# A minibinder at the surface of a GIY-YIG domain-containing protein

A lone tryptophan, carried on a strand, was the most distinctive residue of the binding site on this target, a GIY-YIG domain-containing protein. The site also included a helix bearing several leucines and an acidic loop leading into it. An 83-residue minibinder was modelled against this surface.

Target sequence: MGERAASHPNGCRVGLLMYYAYLLLCADGSLYAGYTDELLKRLSNHNAGHGAKYTKGRLPVSLVYWEAFETKSQAMRRECAIKKLKRAEKLALIREKEADN

Starting binder sequence: GLAEFRRLFDLYARDPEFQRRIDLLAREAGKTPEEMLQRVRDEVEDMYAKGWFPLRKLREIMALMVADLLKEARREAARRAAQ

In silico complex, binder last:
Amino acid sequence: MGERAASHPNGCRVGLLMYYAYLLLCADGSLYAGYTDELLKRLSNHNAGHGAKYTKGRLPVSLVYWEAFETKSQAMRRECAIKKLKRAEKLALIREKEADN
Amino acid sequence: GLAEFRRLFDLYARDPEFQRRIDLLAREAGKTPEEMLQRVRDEVEDMYAKGWFPLRKLREIMALMVADLLKEARREAARRAAQ
Repeated sequence: MGERAASHPNGCRVGLLMYYAYLLLCADGSLYAGYTDELLKRLSNHNAGHGAKYTKGRLPVSLVYWEAFETKSQAMRRECAIKKLKRAEKLALIREKEADN
Repeated sequence: GLAEFRRLFDLYARDPEFQRRIDLLAREAGKTPEEMLQRVRDEVEDMYAKGWFPLRKLREIMALMVADLLKEARREAARRAAQ
């Protein structure tokens, strides 16, 4: 019915009980991709230094992009795809989302 | 700034869809809607004050916070049922 409506890109369609692929903007300007089922809890863990080794050395981090999926596998596959993008392509995702406002 | 955050939070919290999600969260957590709204406000305000998201994302962040808290509430309910 509506449970799969908000799959790609999903900044405007945040459902309840979803999985997320996301980008963080790190303090050094780099972009970090991850996946999670609790996006803001994960963001808090990153900023507490309990996230990833990469982000721990580049705090604070800011949540700048995400997509929601109905399954963990979908989010993991998207996170993998995002990690393979060049920086310019990641920035394009972020700009596309901002223009949608 | 924080004054603009508070104004926008109050505005977005009036959205009926957001209110329905708060009601669901409250039921799942065994709390009142007022308690859950205050928790969402406190957590989101703290994140904003720390610079963890830009103000233009506030509406979306509010929805994400409710979703995260709902998952937490359901995990806690499952733990209580297993005791």

All structures and outcomes described here were computed predictions, and none was tested by experiment.

In the starting design, the binder's fourth helix lay across the target's tryptophan, Trp66, and its Leu39 and Leu40, while the preceding binder loop met the target near Leu43 and Leu63. Each variant made one substitution in the parent, meaning the best binder design up to that point.

## The fourth helix and the loop before it

With the binder's leucine 64 changed to tyrosine, the design was predicted to bind far worse. Leu64, on the fourth helix, nestled among the target's Tyr20, Leu39, Leu40 and Trp66. Tyrosine kept those neighbours and added a hydrogen bond to Trp66, so lost contacts were not the explanation. Its larger ring and polar hydroxyl may have suited this hydrophobic hollow poorly.

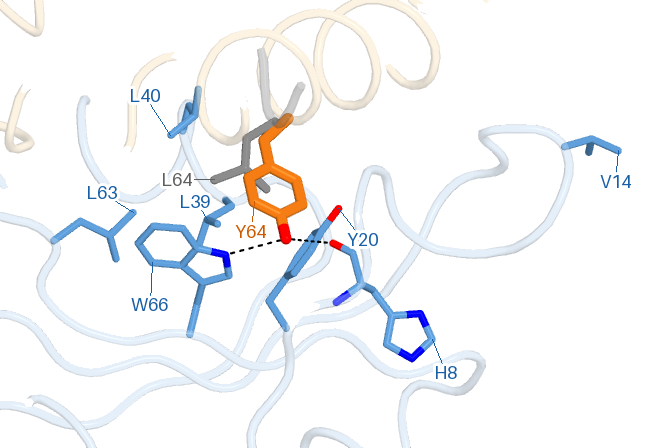
Leucine 64 to tyrosine, with the old side chain in gray, the new one in orange, and target residues including Tyr20, Leu39, Leu40 and Trp66 in blue. Each close-up shows one of several predicted models, with close polar atoms joined by dashes; the text goes by what most predictions agree on, which may be fewer bonds.

In the binder's loop, tryptophan 52 to asparagine was predicted to be harmful. The tryptophan rested against the target's Leu43, Ser44 and Asn47, while its backbone formed a hydrogen bond with the backbone of target Leu63. Asparagine preserved that bond but gave up the packing, which suggested that the broad ring made a contribution of its own.

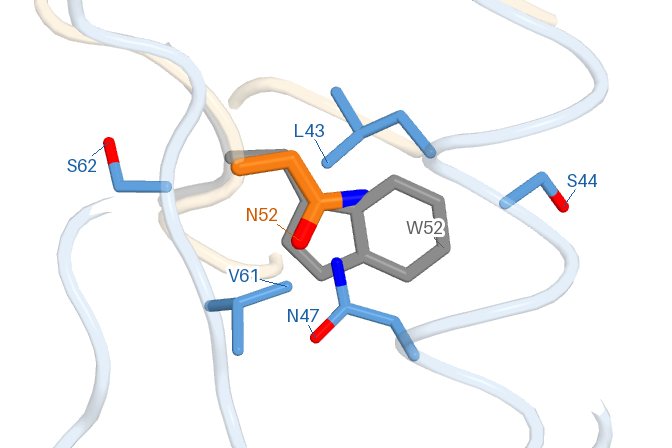
Tryptophan 52 to asparagine, beside the target's Leu43, Ser44 and Asn47.

Changing leucine 64 to tryptophan gave what was expected to be a much weaker binder. Whereas leucine had fitted among the target's Tyr20, Leu39, Leu40 and Trp66, the new residue could not be placed reliably, leaving no contacts to interpret. Together with the tyrosine result, this suggested limited room for an aromatic ring.

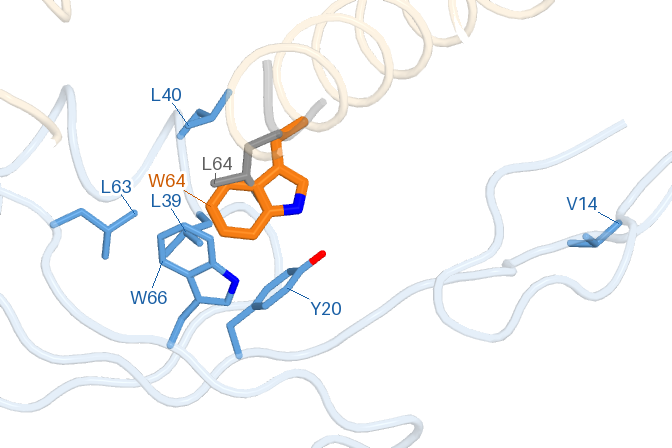
Leucine 64 to tryptophan, with the target's Tyr20, Leu39, Leu40 and Trp66.

One turn earlier on the same binder helix, a variant changing glutamate 60 to leucine was predicted to bind worse. Both side chains leaned on the target's Trp66, so the contacts did not explain the difference. The carboxylate may have been useful here, even beside an aromatic partner.

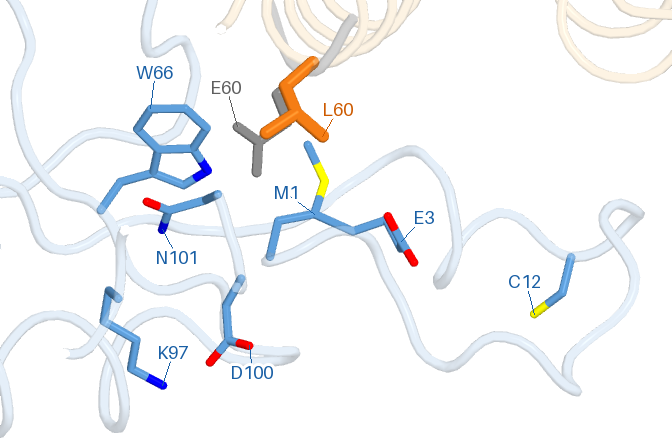
Glutamate 60 to leucine, near the target's Trp66, Lys97 and Asn101.

Glutamate 60 to phenylalanine was also predicted to be harmful. The ring lay against the target's terminal Asn101 and gave up the glutamate's contact with Trp66. Putting an aromatic residue near that tryptophan was not enough to make the rings stack.

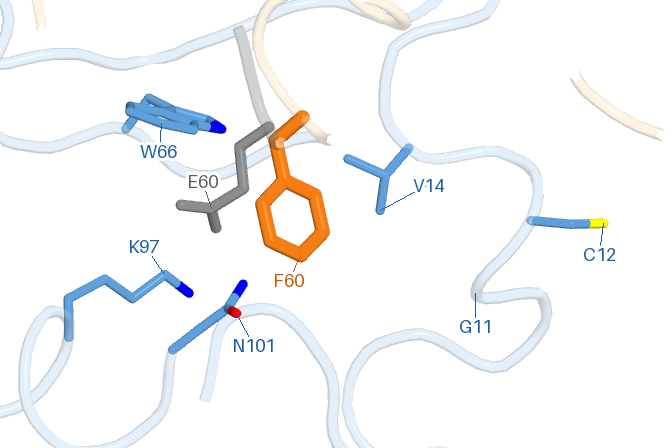
Glutamate 60 to phenylalanine, near the target's Trp66, Lys97 and Asn101.

Back in the binder's loop, phenylalanine 53 to serine was expected to yield a weaker binder. Phenylalanine only grazed the target's Ser62 and Leu63, and serine made no lasting contact. So little interface was lost that the cause may have been indirect, perhaps a role for the ring in supporting the loop's shape.

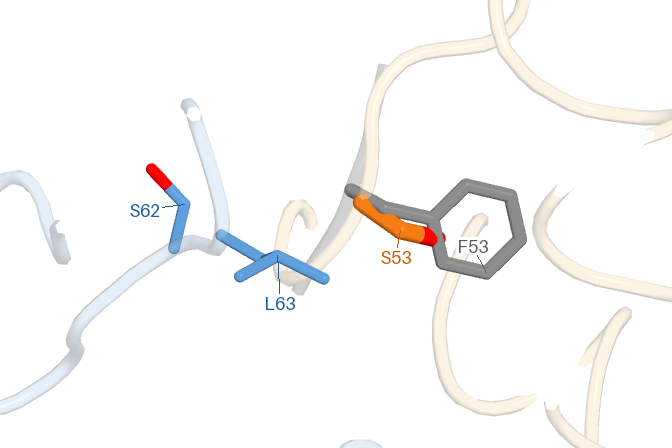
Phenylalanine 53 to serine, beside the target's Ser62 and Leu63.

Arginine 56 to tyrosine, further along that loop, was predicted to be harmless but no improvement. Tyrosine stayed against the target's Glu98 without the arginine's salt bridge, and binder Ile61 picked up a contact with target Trp66. Either these changes offset each other or the salt bridge mattered little. The parent kept its arginine.

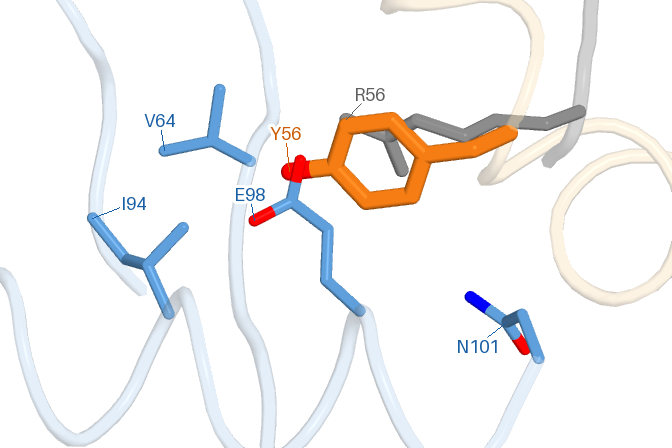
Arginine 56 to tyrosine, with the target's Val64, Ile94, Glu98 and Asn101.

When the binder's tryptophan 52 was changed to glutamine, the variant was predicted to bind worse. Glutamine reached further than asparagine had, retaining the target's Leu43 and Asn47 as well as the backbone bond to Leu63, but it lost Ser44. A narrow polar side chain apparently could not replace the flat face of tryptophan.

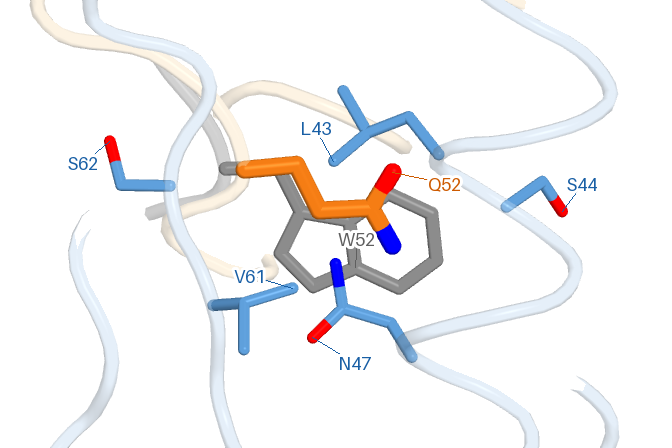
Tryptophan 52 to glutamine, beside the target's Leu43, Ser44 and Asn47.

## Around the target's Leu40, Leu43 and Trp66

Methionine 65 to lysine, on the binder's fourth helix, was predicted to be helpful, and this variant became the parent. Both residues touched the target's Leu40, so the contacts offered no clear reason. Lysine can pack with its hydrocarbon stem while leaving its charged tip in water, which may have suited the border of the hydrophobic patch.

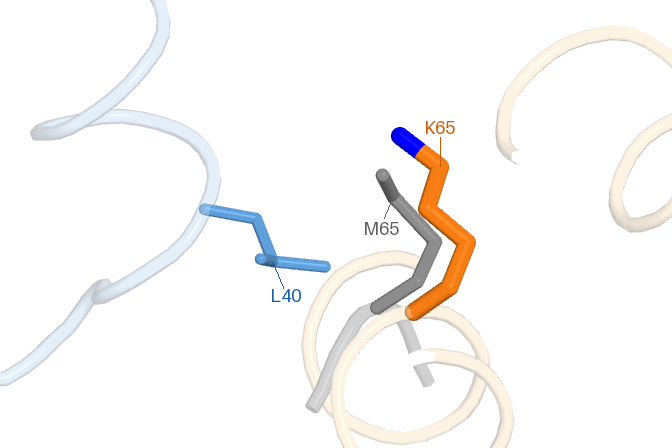
Methionine 65 to lysine, next to the target's Leu40.

A variant of this new parent changed lysine 57 to tyrosine in the loop and was predicted to bind far better. Lysine had touched only the target's Trp66. Tyrosine kept that contact, spread across target Val64, Lys97, Glu98 and Asn101, and formed a hydrogen bond to the backbone of Val64. Elsewhere, binder Glu60 gained a hydrogen bond to target Asn101, while binder Asp68 regained its contact with target Leu40 and its bond to the backbone of Leu39. The ring plausibly filled space between the target's strand and its last helix. This substitution was carried forward alongside Lys65.

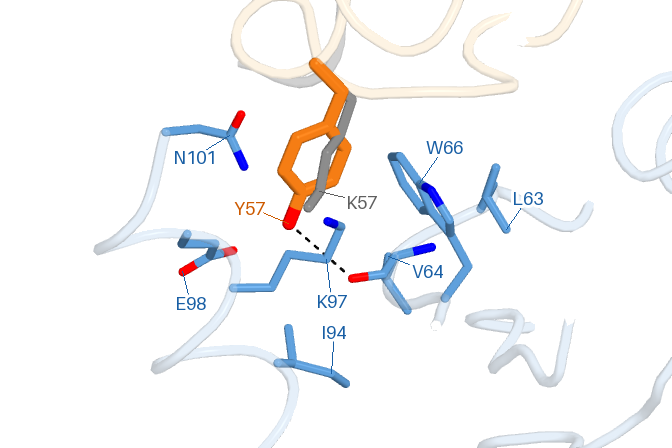
Lysine 57 to tyrosine, among the target's Val64, Trp66, Lys97, Glu98 and Asn101.

Changing the binder's tryptophan 52 to methionine was predicted to be harmful. Like glutamine, methionine retained the target's Leu43 and Asn47 and the backbone bond to Leu63, but missed Ser44. Since polar and hydrophobic replacements had now both fallen short, the ring's size and shape seemed the likeliest requirement.

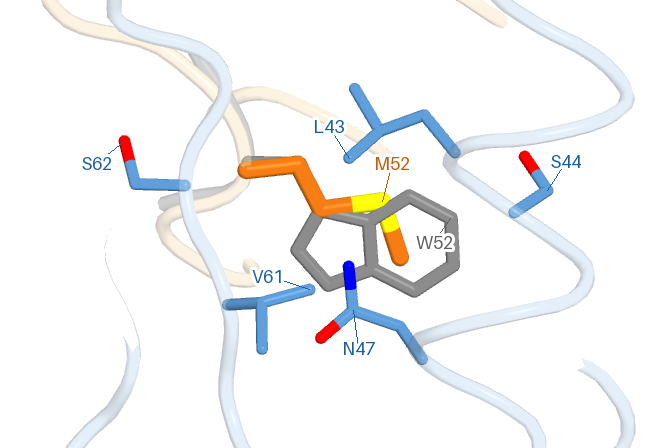
Tryptophan 52 to methionine, beside the target's Leu43, Ser44 and Asn47.

On the binder's third helix, methionine 47 to leucine left predicted binding about the same. Methionine spanned the target's Leu40 and Leu43, whereas the shorter leucine reached only Leu40. The extra reach appeared dispensable, but with nothing gained, methionine stayed in the parent.

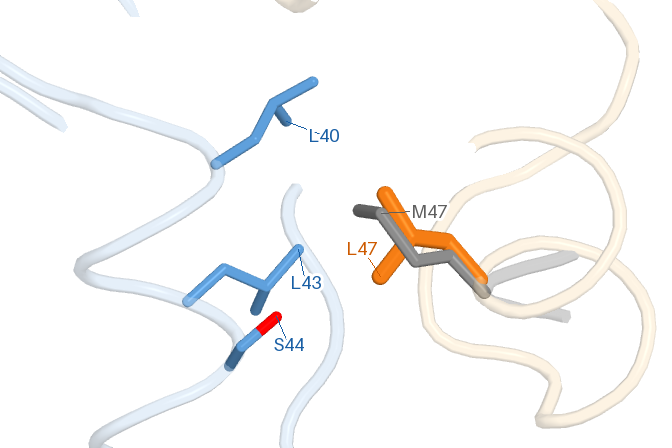
Methionine 47 to leucine, facing the target's Leu40, Leu43 and Ser44.

## The polar margins and the binder's loop

Lysine 71 to phenylalanine, on the fourth helix, was expected to make a weaker binder. Lysine lay against the target's Leu17 and Glu38 and donated hydrogen bonds to the backbone of Met18 and Asp37. Phenylalanine touched target Leu17, Asp37 and Glu38, but its side chain had no donor to offer. Packing apparently could not compensate for the missing bonds.

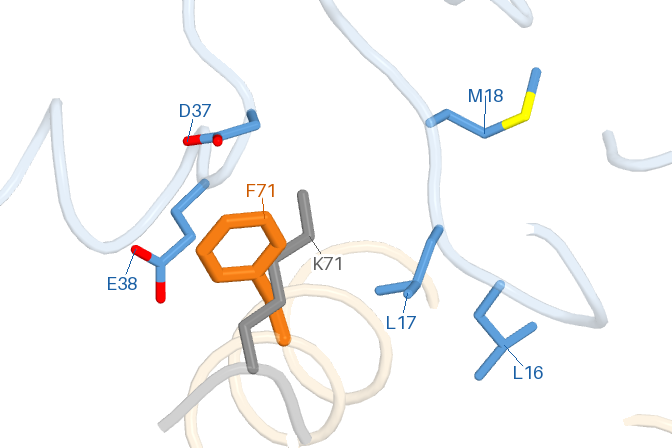
Lysine 71 to phenylalanine, with the target's Leu17, Met18, Asp37 and Glu38.

The loop substitution arginine 56 to threonine was predicted to be harmless, though it brought no gain and was not kept. In this parent, arginine rested on the target's Glu98 without a salt bridge, and threonine merely brushed target Asn101. As with tyrosine earlier, the result suggested a tolerant position.

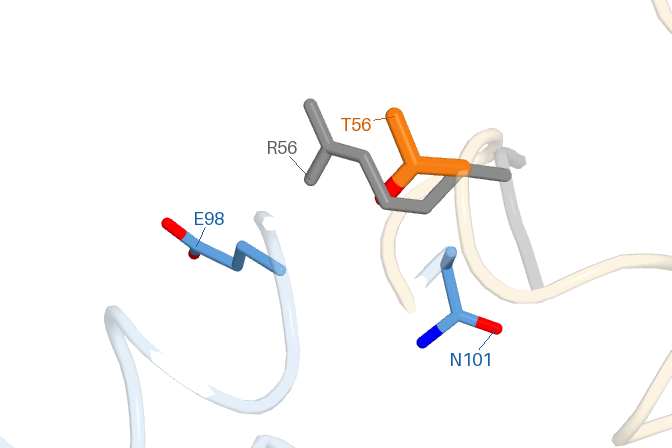
Arginine 56 to threonine, near the target's Glu98 and Asn101.

With glutamate 60 changed to valine, the binder was predicted to bind much worse. By now the glutamate made a salt bridge with the target's Lys97 and a hydrogen bond to Asn101, besides touching Trp66. Valine met target Cys12 and Trp66 but lost the polar links.

The effects also spread along the interface. Binder Leu64 traded target Trp66 for Val14, and binder Asp68 lost its contact with target Glu38 and its bond to the backbone of Leu39. New contacts from binder Arg56 to target Asn101 and binder Tyr57 to target Leu63 did not make up for this. Loss of the carboxylate was common to every replacement at position 60, and valine's branched shape, unfavourable in helices, may have added to the cost.

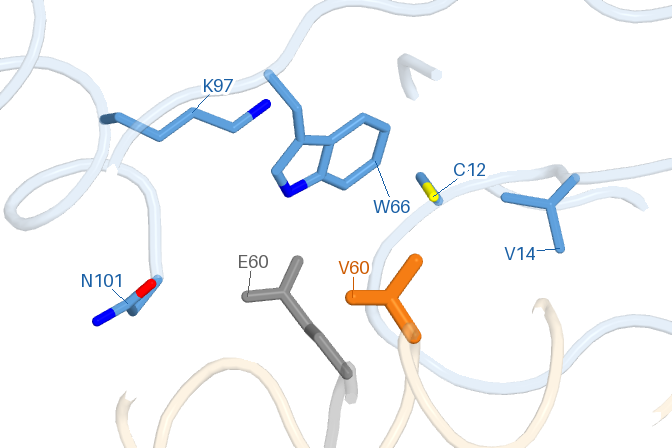
Glutamate 60 to valine, with the target's Cys12, Trp66, Lys97 and Asn101.

Further along the binder's fourth helix, arginine 75 to asparagine was predicted to be harmful. Arginine formed a salt bridge with the target's Glu38, despite lying near the positive charge of target Lys41. Asparagine had no persistent partner. Binder Lys71 also exchanged its bonds to the backbone of target Met18 and Asp37 for a salt bridge with Asp37, so the arginine may have helped hold this polar network in place.

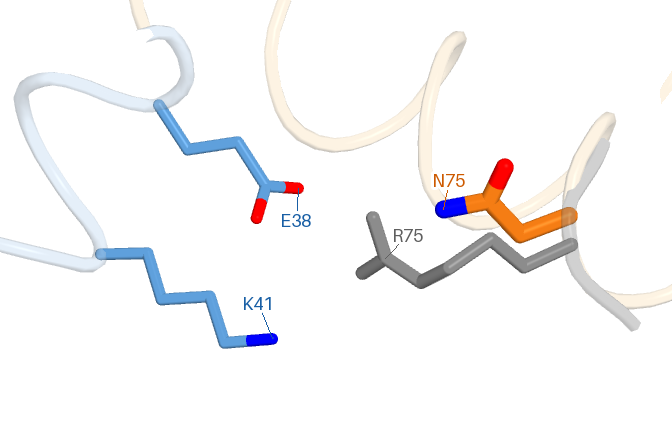
Arginine 75 to asparagine, near the target's Glu38 and Lys41.

Proline 54 to serine, in the binder's loop, was expected to give a stronger binder and was kept. Proline had only skimmed the target's Leu63, and serine made no consistent contact. Binder Tyr57 lost both its packing and its hydrogen bond with target Val64, and binder Asp68 came close to the like charge of target Glu38. These changes did not account for the gain, although releasing proline's backbone constraint may have let the loop settle more comfortably.

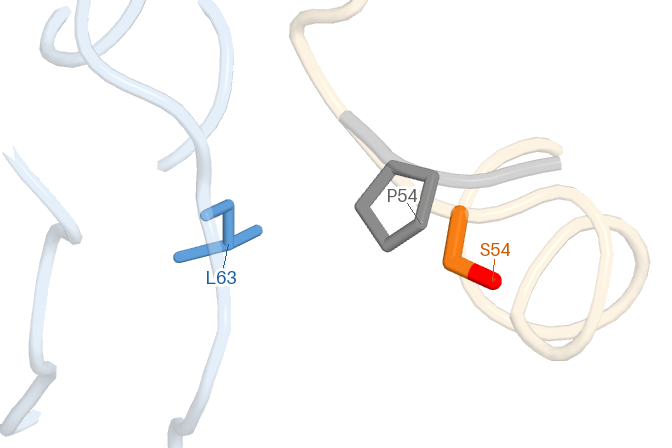
Proline 54 to serine, beside the target's Leu63.

## The interface as a whole

The best design combined methionine 65 to lysine, lysine 57 to tyrosine and proline 54 to serine. It was predicted to bind far better than the starting design, and its interface was modelled with confidence.

Final binder sequence: GLAEFRRLFDLYARDPEFQRRIDLLAREAGKTPEEMLQRVRDEVEDMYAKGWFSLRYLREIMALKVADLLKEARREAARRAAQ

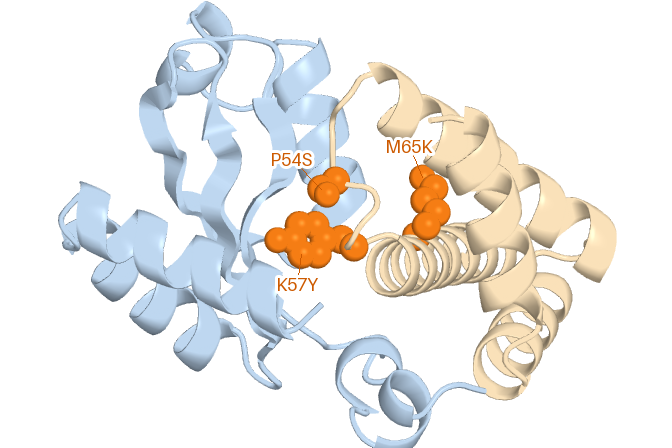
The whole final complex, with the target in pale blue, the binder in pale orange, and the binder's substituted Ser54, Tyr57 and Lys65 side chains as orange spheres.

The predictions favoured a binder with a compact hydrophobic centre flanked by aromatic rings. Leucine at binder position 64 suited the hollow formed by the target's Tyr20, Leu39, Leu40 and Trp66. Tryptophan at 52 covered the target's Leu43, Ser44 and Asn47, and tyrosine at 57 reached from target Trp66 to Lys97, Glu98 and Asn101.

Around that centre, they favoured specific polar partners: binder Glu60 for target Lys97 and Asn101, binder Lys71 for the target backbone at Met18 and Asp37, and binder Arg75 for target Glu38. Binder Asp68 also bonded to the backbone at the start of the target's leucine-bearing helix, although it was never varied. Lysine at binder position 65, serine at 54 and phenylalanine at 53 were preferred for less evident reasons, while 47 and 56 tolerated the replacements tried. The predictions argued against large rings at 64, smaller side chains at 52 or 53, hydrophobic replacements at 60 or 71, and a short, neutral residue at 75.